Engineer: The target is a bacterial protein containing an Activator of Hsp90 ATPase homologue 1/2-like C-terminal domain. Where does our 65-residue minibinder sit on it?

Target: MSGTSHSTFSSDRIYPVAPAELFSAFSQAERKRRWFVEGEGWQVDEFAADFRPGGSERSSFRFGGGASYSNDTTYLDIVPDKRIVFAYVMATEGKPFSASLATIEFVAEGKGTRLVYAEQAAYLDSDNAEAQTADRKAGWAELLEALARHLDETAG

Starting binder: SFVHNAMRLLALAASGASPEAREIIKEFAGKLKDPEFTKKYTDKELIEMFQEVMRQAAEAQRREQ

The two are predicted to dock like this:
Amino acid sequence: MSGTSHSTFSSDRIYPVAPAELFSAFSQAERKRRWFVEGEGWQVDEFAADFRPGGSERSSFRFGGGASYSNDTTYLDIVPDKRIVFAYVMATEGKPFSASLATIEFVAEGKGTRLVYAEQAAYLDSDNAEAQTADRKAGWAELLEALARHLDETAG
Amino acid sequence: SFVHNAMRLLALAASGASPEAREIIKEFAGKLKDPEFTKKYTDKELIEMFQEVMRQAAEAQRREQ
């Protein structure tokens, strides 16, 4: 058993929509729910978002009828169409296992947008942050792919 | 797709798992990346496998606490 371990990562991805359109996928709770927690095999037990500085977002979910996971987010800084800074805690079956600071930037690039994601995480009761960060980065890559699919479905 | 959504959960779960639990999770994730494996089974069968993998991971997690 270890105390905490820490790591950081960043990634980026280009989406073929303007910054305001991409930003709205995060700022509109009903929209975010569709790509962030919904999908085949997922069950959403709770999703509620108050998208403003100091506001909270709560989500809990499970896949395939398995264990419950939750994400408790506090928004720290929001610059419309440009930046979102938030802190979030992940837990499973009520036990927290990580806490992170995350920054999303929306940078206009041609007719599209480069989304830049950066995260600094503390992994609780762990000394394996390098591996856990690789897994977290992979999970965000899957989420960003889900976002791309969502945007494609709504572009019509 | 179902496999894509399962991979999202497996990555999240691995990021919070003890070493033994993590290995159990990542072994199954590796199988799901292989189209030759996934085409052998229905979505229902894959869900059942997923549930068993996560049960085994949870047991491993408890042993390491």
């Amino acid at each position: 058993m270890s105390g905490t371990s820490h790591s950081t990562f960043s990634s980026d991805r280009i989406y073929p929509v303007a910054p305001a359109e991409l930003f709205s996928a995060f700022s509109q709770a009903e929209r975010k729910r569709r790509w962030f927690v919904e999908g085949e095999g997922w069950q959403v037990d709770e999703f509620a978002a108050d998208f403003r500085p100091g506001g909270s977002e709560r989500s809990s979910f499970r896949f395939g009828g398995g264990a419950s996971y939750s994400n408790d987010t506090t928004y720290l800084d929001i610059v419309p169409d440009k930046r979102i800074v938030f802190a979030y805690v992940m837990a499973t079956e009520g036990k927290p296992f990580s806490a992170s600071l995350a920054t999303i930037e929306f940078v206009a690039e041609g007719k599209g947008t480069r989304l830049v994601y950066a995260e600094q995480a503390a992994y609780l009761d762990s000394d394996n942050a390098e591996a856990q960060t690789a897994d977290r980065k992979a999970g965000w890559a899957e989420l960003l792919e889900a976002l791309a699919r969502h945007l494609d479905e709504t572009a019509g | 797709s179902f496999v894509h959504n399962a991979m999202r959960l497996l990555a999240l779960a691995a990021s919070g798992a003890s070493p033994e639990a993590r290995e159990i999770i990542k072994e199954f994730a590796g199988k799901l990346k292989d189209p030759e494996f996934t085409k052998k089974y229905t979505d229902k069968e894959l869900i059942e496998m997923f549930q068993e993998v996560m049960r085994q991971a949870a047991e491993a997690q408890r042993r390491e606490q």

Analyst: The site combines aromatic strand residues, including Trp42, Phe63 and Tyr69, a helix bearing Asp135 and Glu142, and loops containing Glu40 and Gly64. The binder lays helix 1 across it, with helices 2 and 4 alongside. No experimental data support these structures or binding outcomes; all are predictions.

Engineer: Each trial is compared with the parent, the best design so far. What does Leu9→Ala in binder helix 1 do?

Analyst: It is predicted to be harmless, with no gain, so the parent stays. Alanine keeps leucine's contacts with target Trp42 and Phe63 but falls short of Tyr69, suggesting that a long side chain is dispensable here.

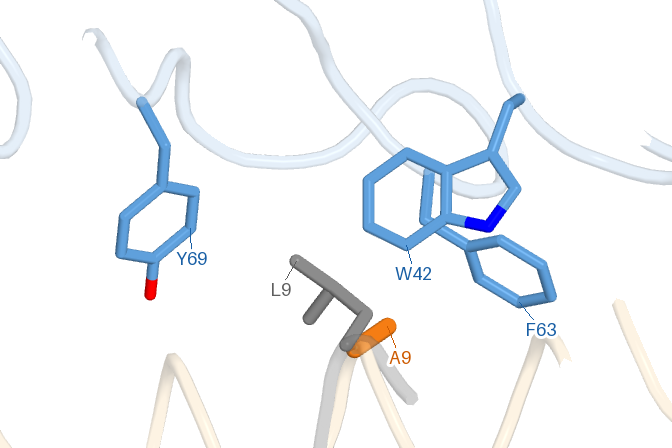
Leu9→Ala with target Trp42, Phe63 and Tyr69, showing the old side chain in gray, the new in orange and target residues in blue. Only one of the repeated predictions is pictured each time, with dashes for its possible hydrogen bonds; a bond that most other predictions lack is treated as absent in the text.

Engineer: And Leu12→Ile, a turn further along?

Analyst: It outperforms the parent in silico and is carried forward. Isoleucine still meets target Phe61 and Tyr69 but gives up Met90 and Phe97, while binder Ala13 comes against Tyr69. Branching nearer the backbone may let the helix settle more comfortably.

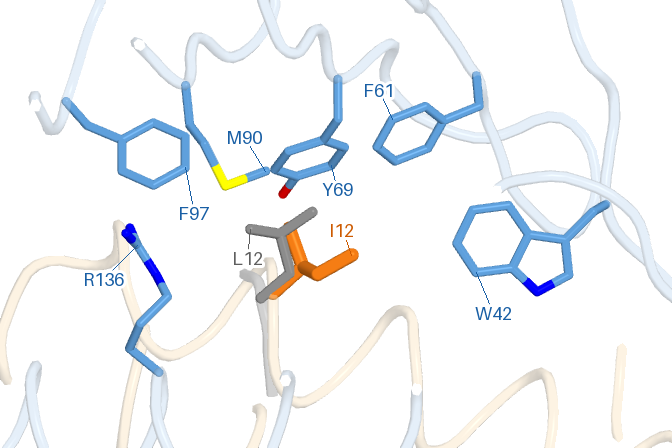
Leu12→Ile among target Phe61, Tyr69, Met90 and Phe97.

Engineer: What about Asn5→Leu, early in helix 1?

Analyst: That is a poorer predicted binder. Asparagine hydrogen-bonds to the backbone of target Glu40 and nestles against Gly39, Trp42 and Phe63. Leucine's side chain cannot make that bond, a plausible cause, although the variant cannot be placed reliably.

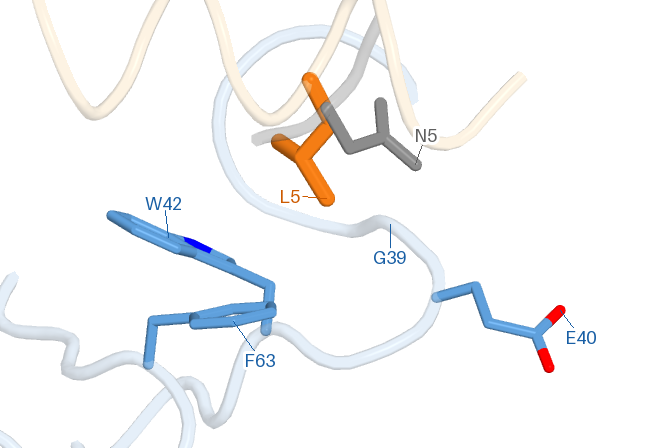
Asn5→Leu with target Gly39, Glu40, Trp42 and Phe63.

Engineer: How does Ala6→Leu + Ser15→Gly fare, at opposite ends of that helix?

Analyst: The pair underperforms in silico. Position 6 loses steady contact with target Phe63, and binder Asn5 loses some of its hold. Ser15 rests against target Asp135 and Arg136 and bonds through its backbone to Gln132, whereas glycine only grazes Phe97 and Gln132. Glycine may also loosen the helix, but this trial alone cannot divide the blame.

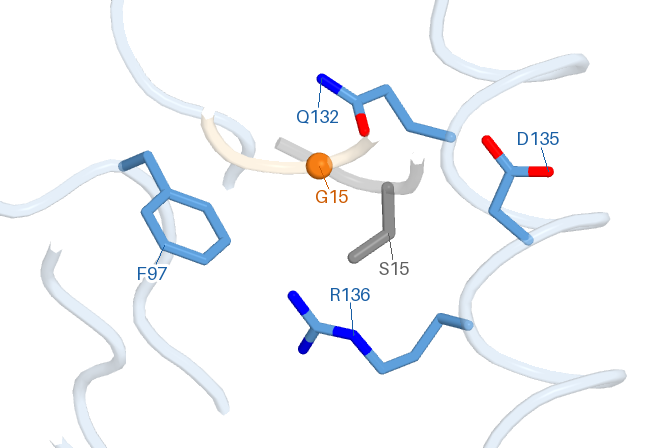
Ser15→Gly with target Phe97, Gln132, Asp135 and Arg136.

Engineer: In helix 2, what happens with Arg22→Asn?

Analyst: It is expected to be a weaker binder. Arginine lies against target Ala131 and forms a salt bridge with Asp135. The variant's placement is uncertain, but short, neutral asparagine lacks both the reach and the charge.

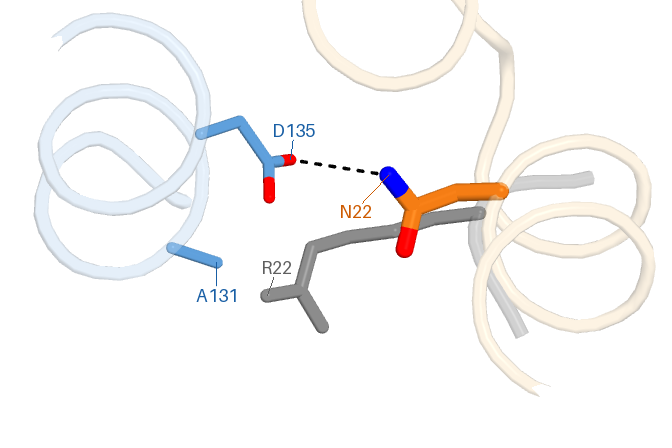
Arg22→Asn with target Ala131 and Asp135.

Engineer: And Arg22→Tyr?

Analyst: The mutation is predicted to be harmful. Tyrosine hydrogen-bonds to target Asp135, apparently a poor substitute for the salt bridge and the Ala131 contact. Binder Asn5 also lets go of target Gly39 and Glu40.

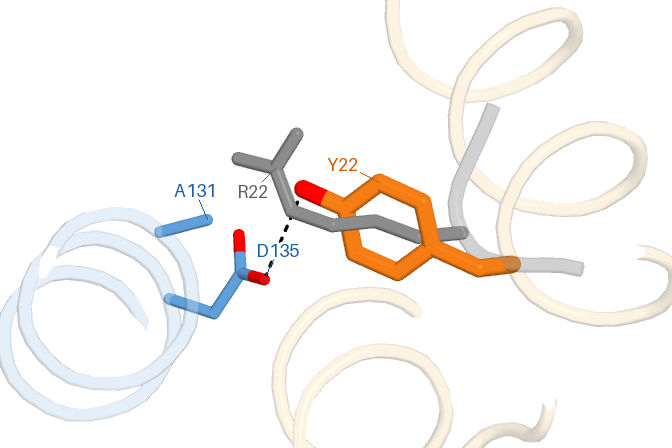
Arg22→Tyr with target Ala131 and Asp135.

Engineer: What of Phe2→Ile + Gly16→Gln, both in helix 1?

Analyst: They perform about level with the parent in silico and are not kept. Ile2 retains target Phe63 and adds Glu40, and Gln16 rests on Phe97, which glycine only brushes. Binder Asn5 meanwhile loses contacts, so gains and losses may cancel.

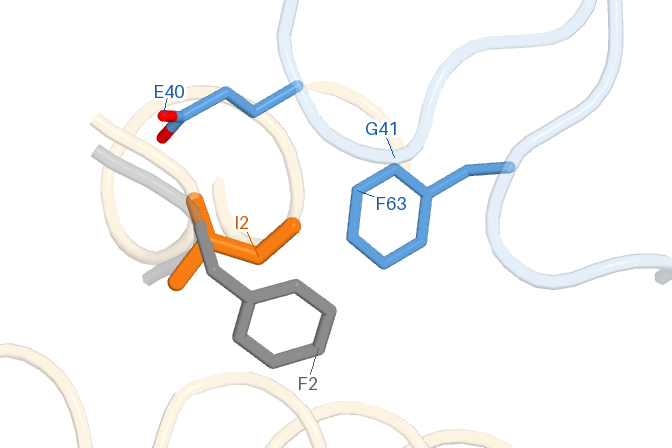
Phe2→Ile with target Glu40, Gly41 and Phe63.

Engineer: How about Arg22→Met?

Analyst: It is a far poorer predicted binder, with no dependable bound arrangement. Methionine is long and flexible but uncharged, which suggests that length alone cannot replace arginine's pairing with target Asp135.

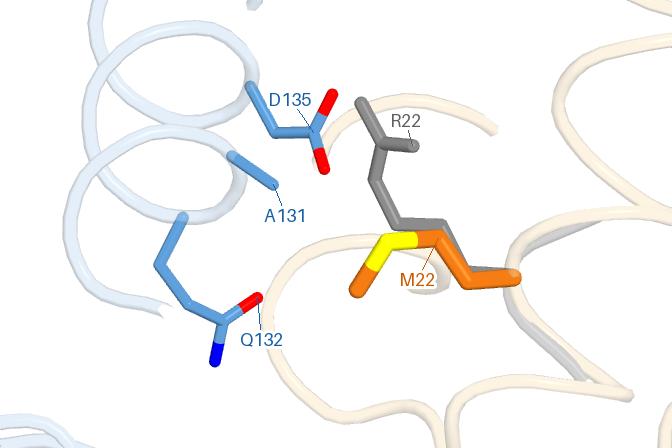
Arg22→Met with target Ala131, Gln132 and Asp135.

Engineer: What does Gly16→Val + Met54→Trp do, in helices 1 and 4?

Analyst: It underperforms badly in silico. In the parent, Gly16 skims target Phe97 and Gln132, and Met54 skims Tyr69. Branched valine or bulky tryptophan could crowd the interface or disturb the binder's fold, but without a trustworthy structure the cause stays open.

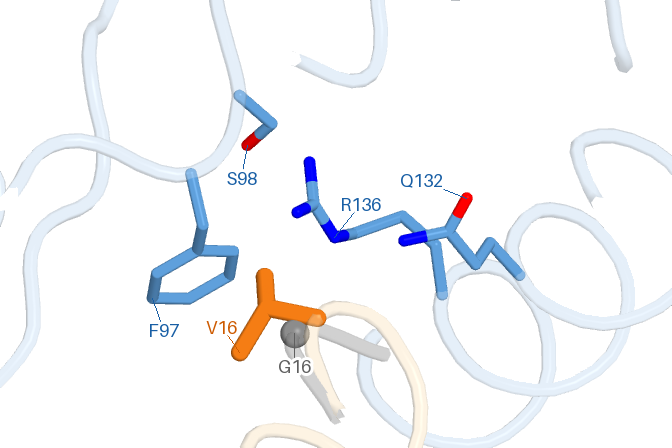
Gly16→Val, laid onto the parent's pose, with target Phe97, Ser98, Gln132 and Arg136.

Engineer: And Ala6→Leu by itself?

Analyst: Predicted binding is essentially unchanged, and the parent stays. Leucine lies against target Phe63 as alanine does. That points to Ser15→Gly, alone or in combination, as the trouble in the earlier pair.

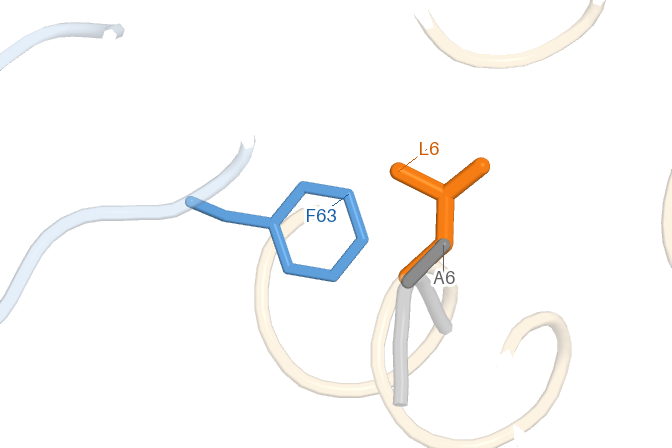
Ala6→Leu with target Phe63.

Engineer: Then what about Ser15→Tyr?

Analyst: It is expected to be a much weaker binder. Serine fits closely against target Gln132, Asp135 and Arg136, where an aromatic ring probably lacks room, though the variant has no reliable placement. Together with the glycine result, this suggests that a small side chain suits the spot.

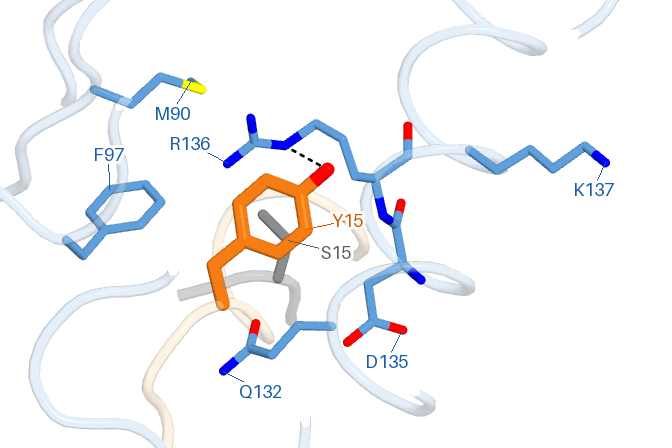
Ser15→Tyr with target Phe97, Gln132, Asp135 and Arg136.

Engineer: How does Ala13→Leu fare, nearby on helix 1?

Analyst: It is predicted to be very harmful. Alanine's methyl group sits against target Tyr69. Leucine might push the helix away from that ring, but its contacts cannot be assigned with confidence.

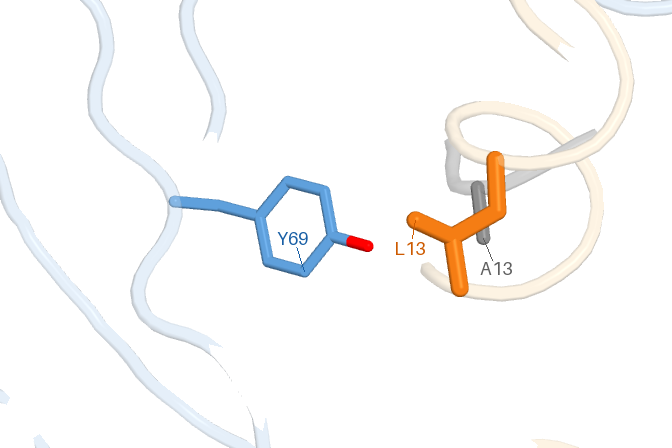
Ala13→Leu with target Tyr69.

Engineer: What about Arg22→Val + Asp43→Tyr, in helices 2 and 4?

Analyst: The result is a far poorer predicted binder, with no convincing pose. Valine cannot form the salt bridge to target Asp135, while tyrosine removes a negative charge near target Glu40. Losing arginine fits the other results at position 22, but tyrosine's share is unknown.

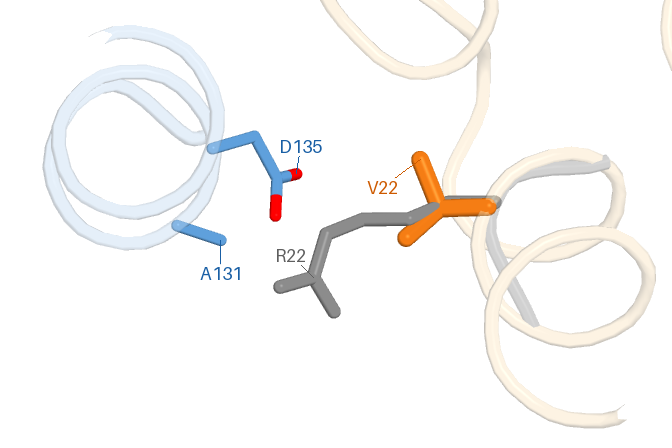
Arg22→Val, laid onto the parent's pose, with target Ala131 and Asp135.

Engineer: And Leu9→Ala + Phe50→Tyr, in helices 1 and 4?

Analyst: This pair outperforms in silico and becomes the parent. Ala9 keeps target Trp42 and Phe63 while losing Tyr69, and Tyr50 meets Phe63 as phenylalanine does. Binder Met7 and Ala11 gain target Glu142 and Ala138, respectively, while Asn5 and Ile12 shed some contacts, so helix 1 may sit a little differently. Leu9→Ala alone is neutral, but on the Leu12 background, so neither mutation earns sole credit.

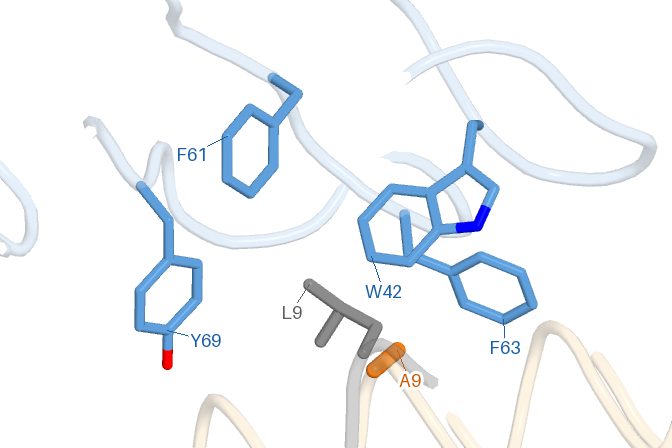
Leu9→Ala with target Trp42, Phe61, Phe63 and Tyr69.

Engineer: What does Asp43→Asn do in helix 4?

Analyst: It is predicted to be helpful and is kept. Aspartate puts a negative charge near target Glu40, whereas the similarly sized, neutral asparagine hydrogen-bonds to it. Trading repulsion for attraction probably explains the gain. Binder His4 also picks up target Glu145.

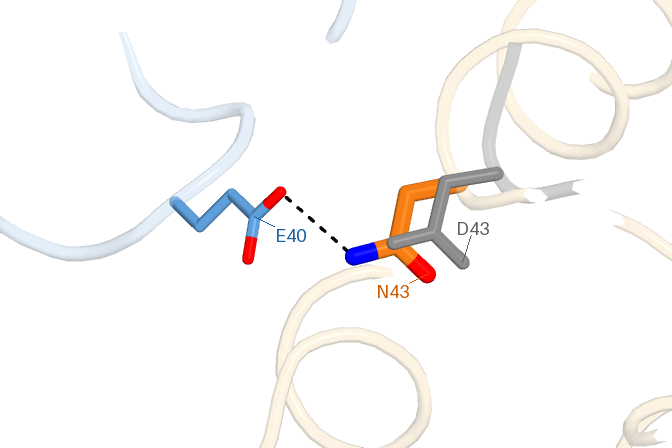
Asp43→Asn with target Glu40.

Engineer: How about Lys26→Arg + Ile47→Met, in helices 2 and 4?

Analyst: That is expected to be a stronger binder, and both mutations stay. Arg26 keeps lysine's salt bridge to target Asp135 and adds a hydrogen bond to the Ala131 backbone, while binder Arg22 gives up those same interactions. Met47 lies against target Phe63 and Gly64, where isoleucine hardly reaches Gly64. Either change could supply the gain.

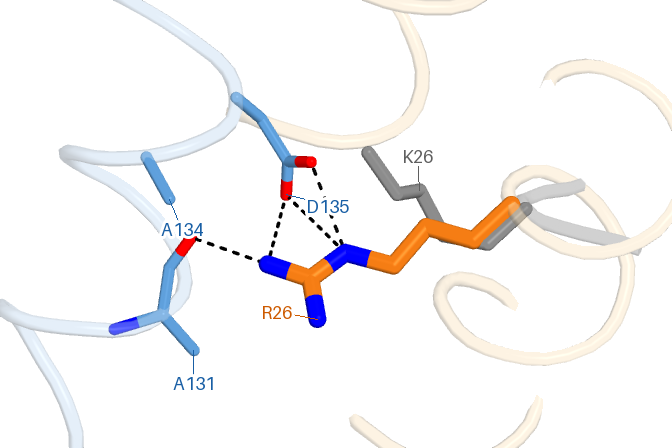
Lys26→Arg with target Ala131, Ala134 and Asp135.

Engineer: Which design comes out best overall?

Analyst: The one carrying Leu9→Ala + Leu12→Ile + Lys26→Arg + Asp43→Asn + Ile47→Met + Phe50→Tyr. It is a far better predicted binder than the start, with a confidently modelled interface.

Final binder: SFVHNAMRALAIAASGASPEAREIIREFAGKLKDPEFTKKYTNKELMEMYQEVMRQAAEAQRREQ

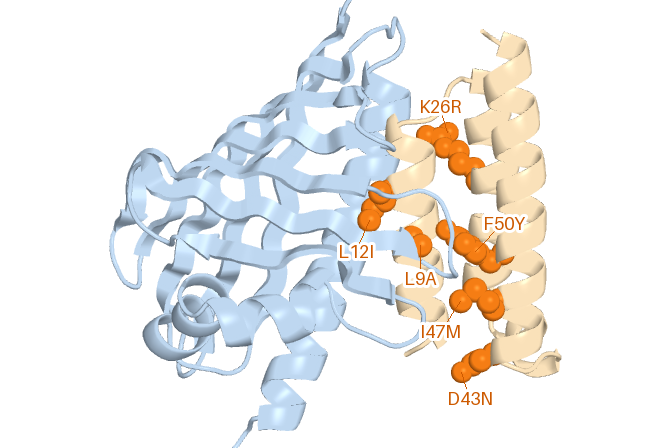
The final complex, with the target pale blue, the binder pale orange and side chains that differ from the start as orange spheres.

Engineer: So what does this target want from a binder?

Analyst: The predictions favor a close-fitting helix 1, with Ala9 and Ile12 against the target's aromatic patch and small side chains at 13 and 15. Polar groups position it: binder Asn5 and Arg8 bond to the backbones of target Glu40 and Phe36, and binder His4 to target Glu142, though positions 4 and 8 are never varied.

On helix 2, they favor arginine at 22 and 26, offering positive charge near target Asp135. On helix 4, they favor a neutral hydrogen-bonding residue at 43 beside target Glu40, with Met47 and Tyr50 against target Phe63. Ala9, Arg26, Met47 and Tyr50 show gains only as members of pairs.

They disfavor uncharged replacements for Arg22, leucine at 5 or 13, tyrosine and probably glycine at 15, and Val16 combined with Trp54. Fit and complementary charge appear to matter more here than added hydrophobic bulk.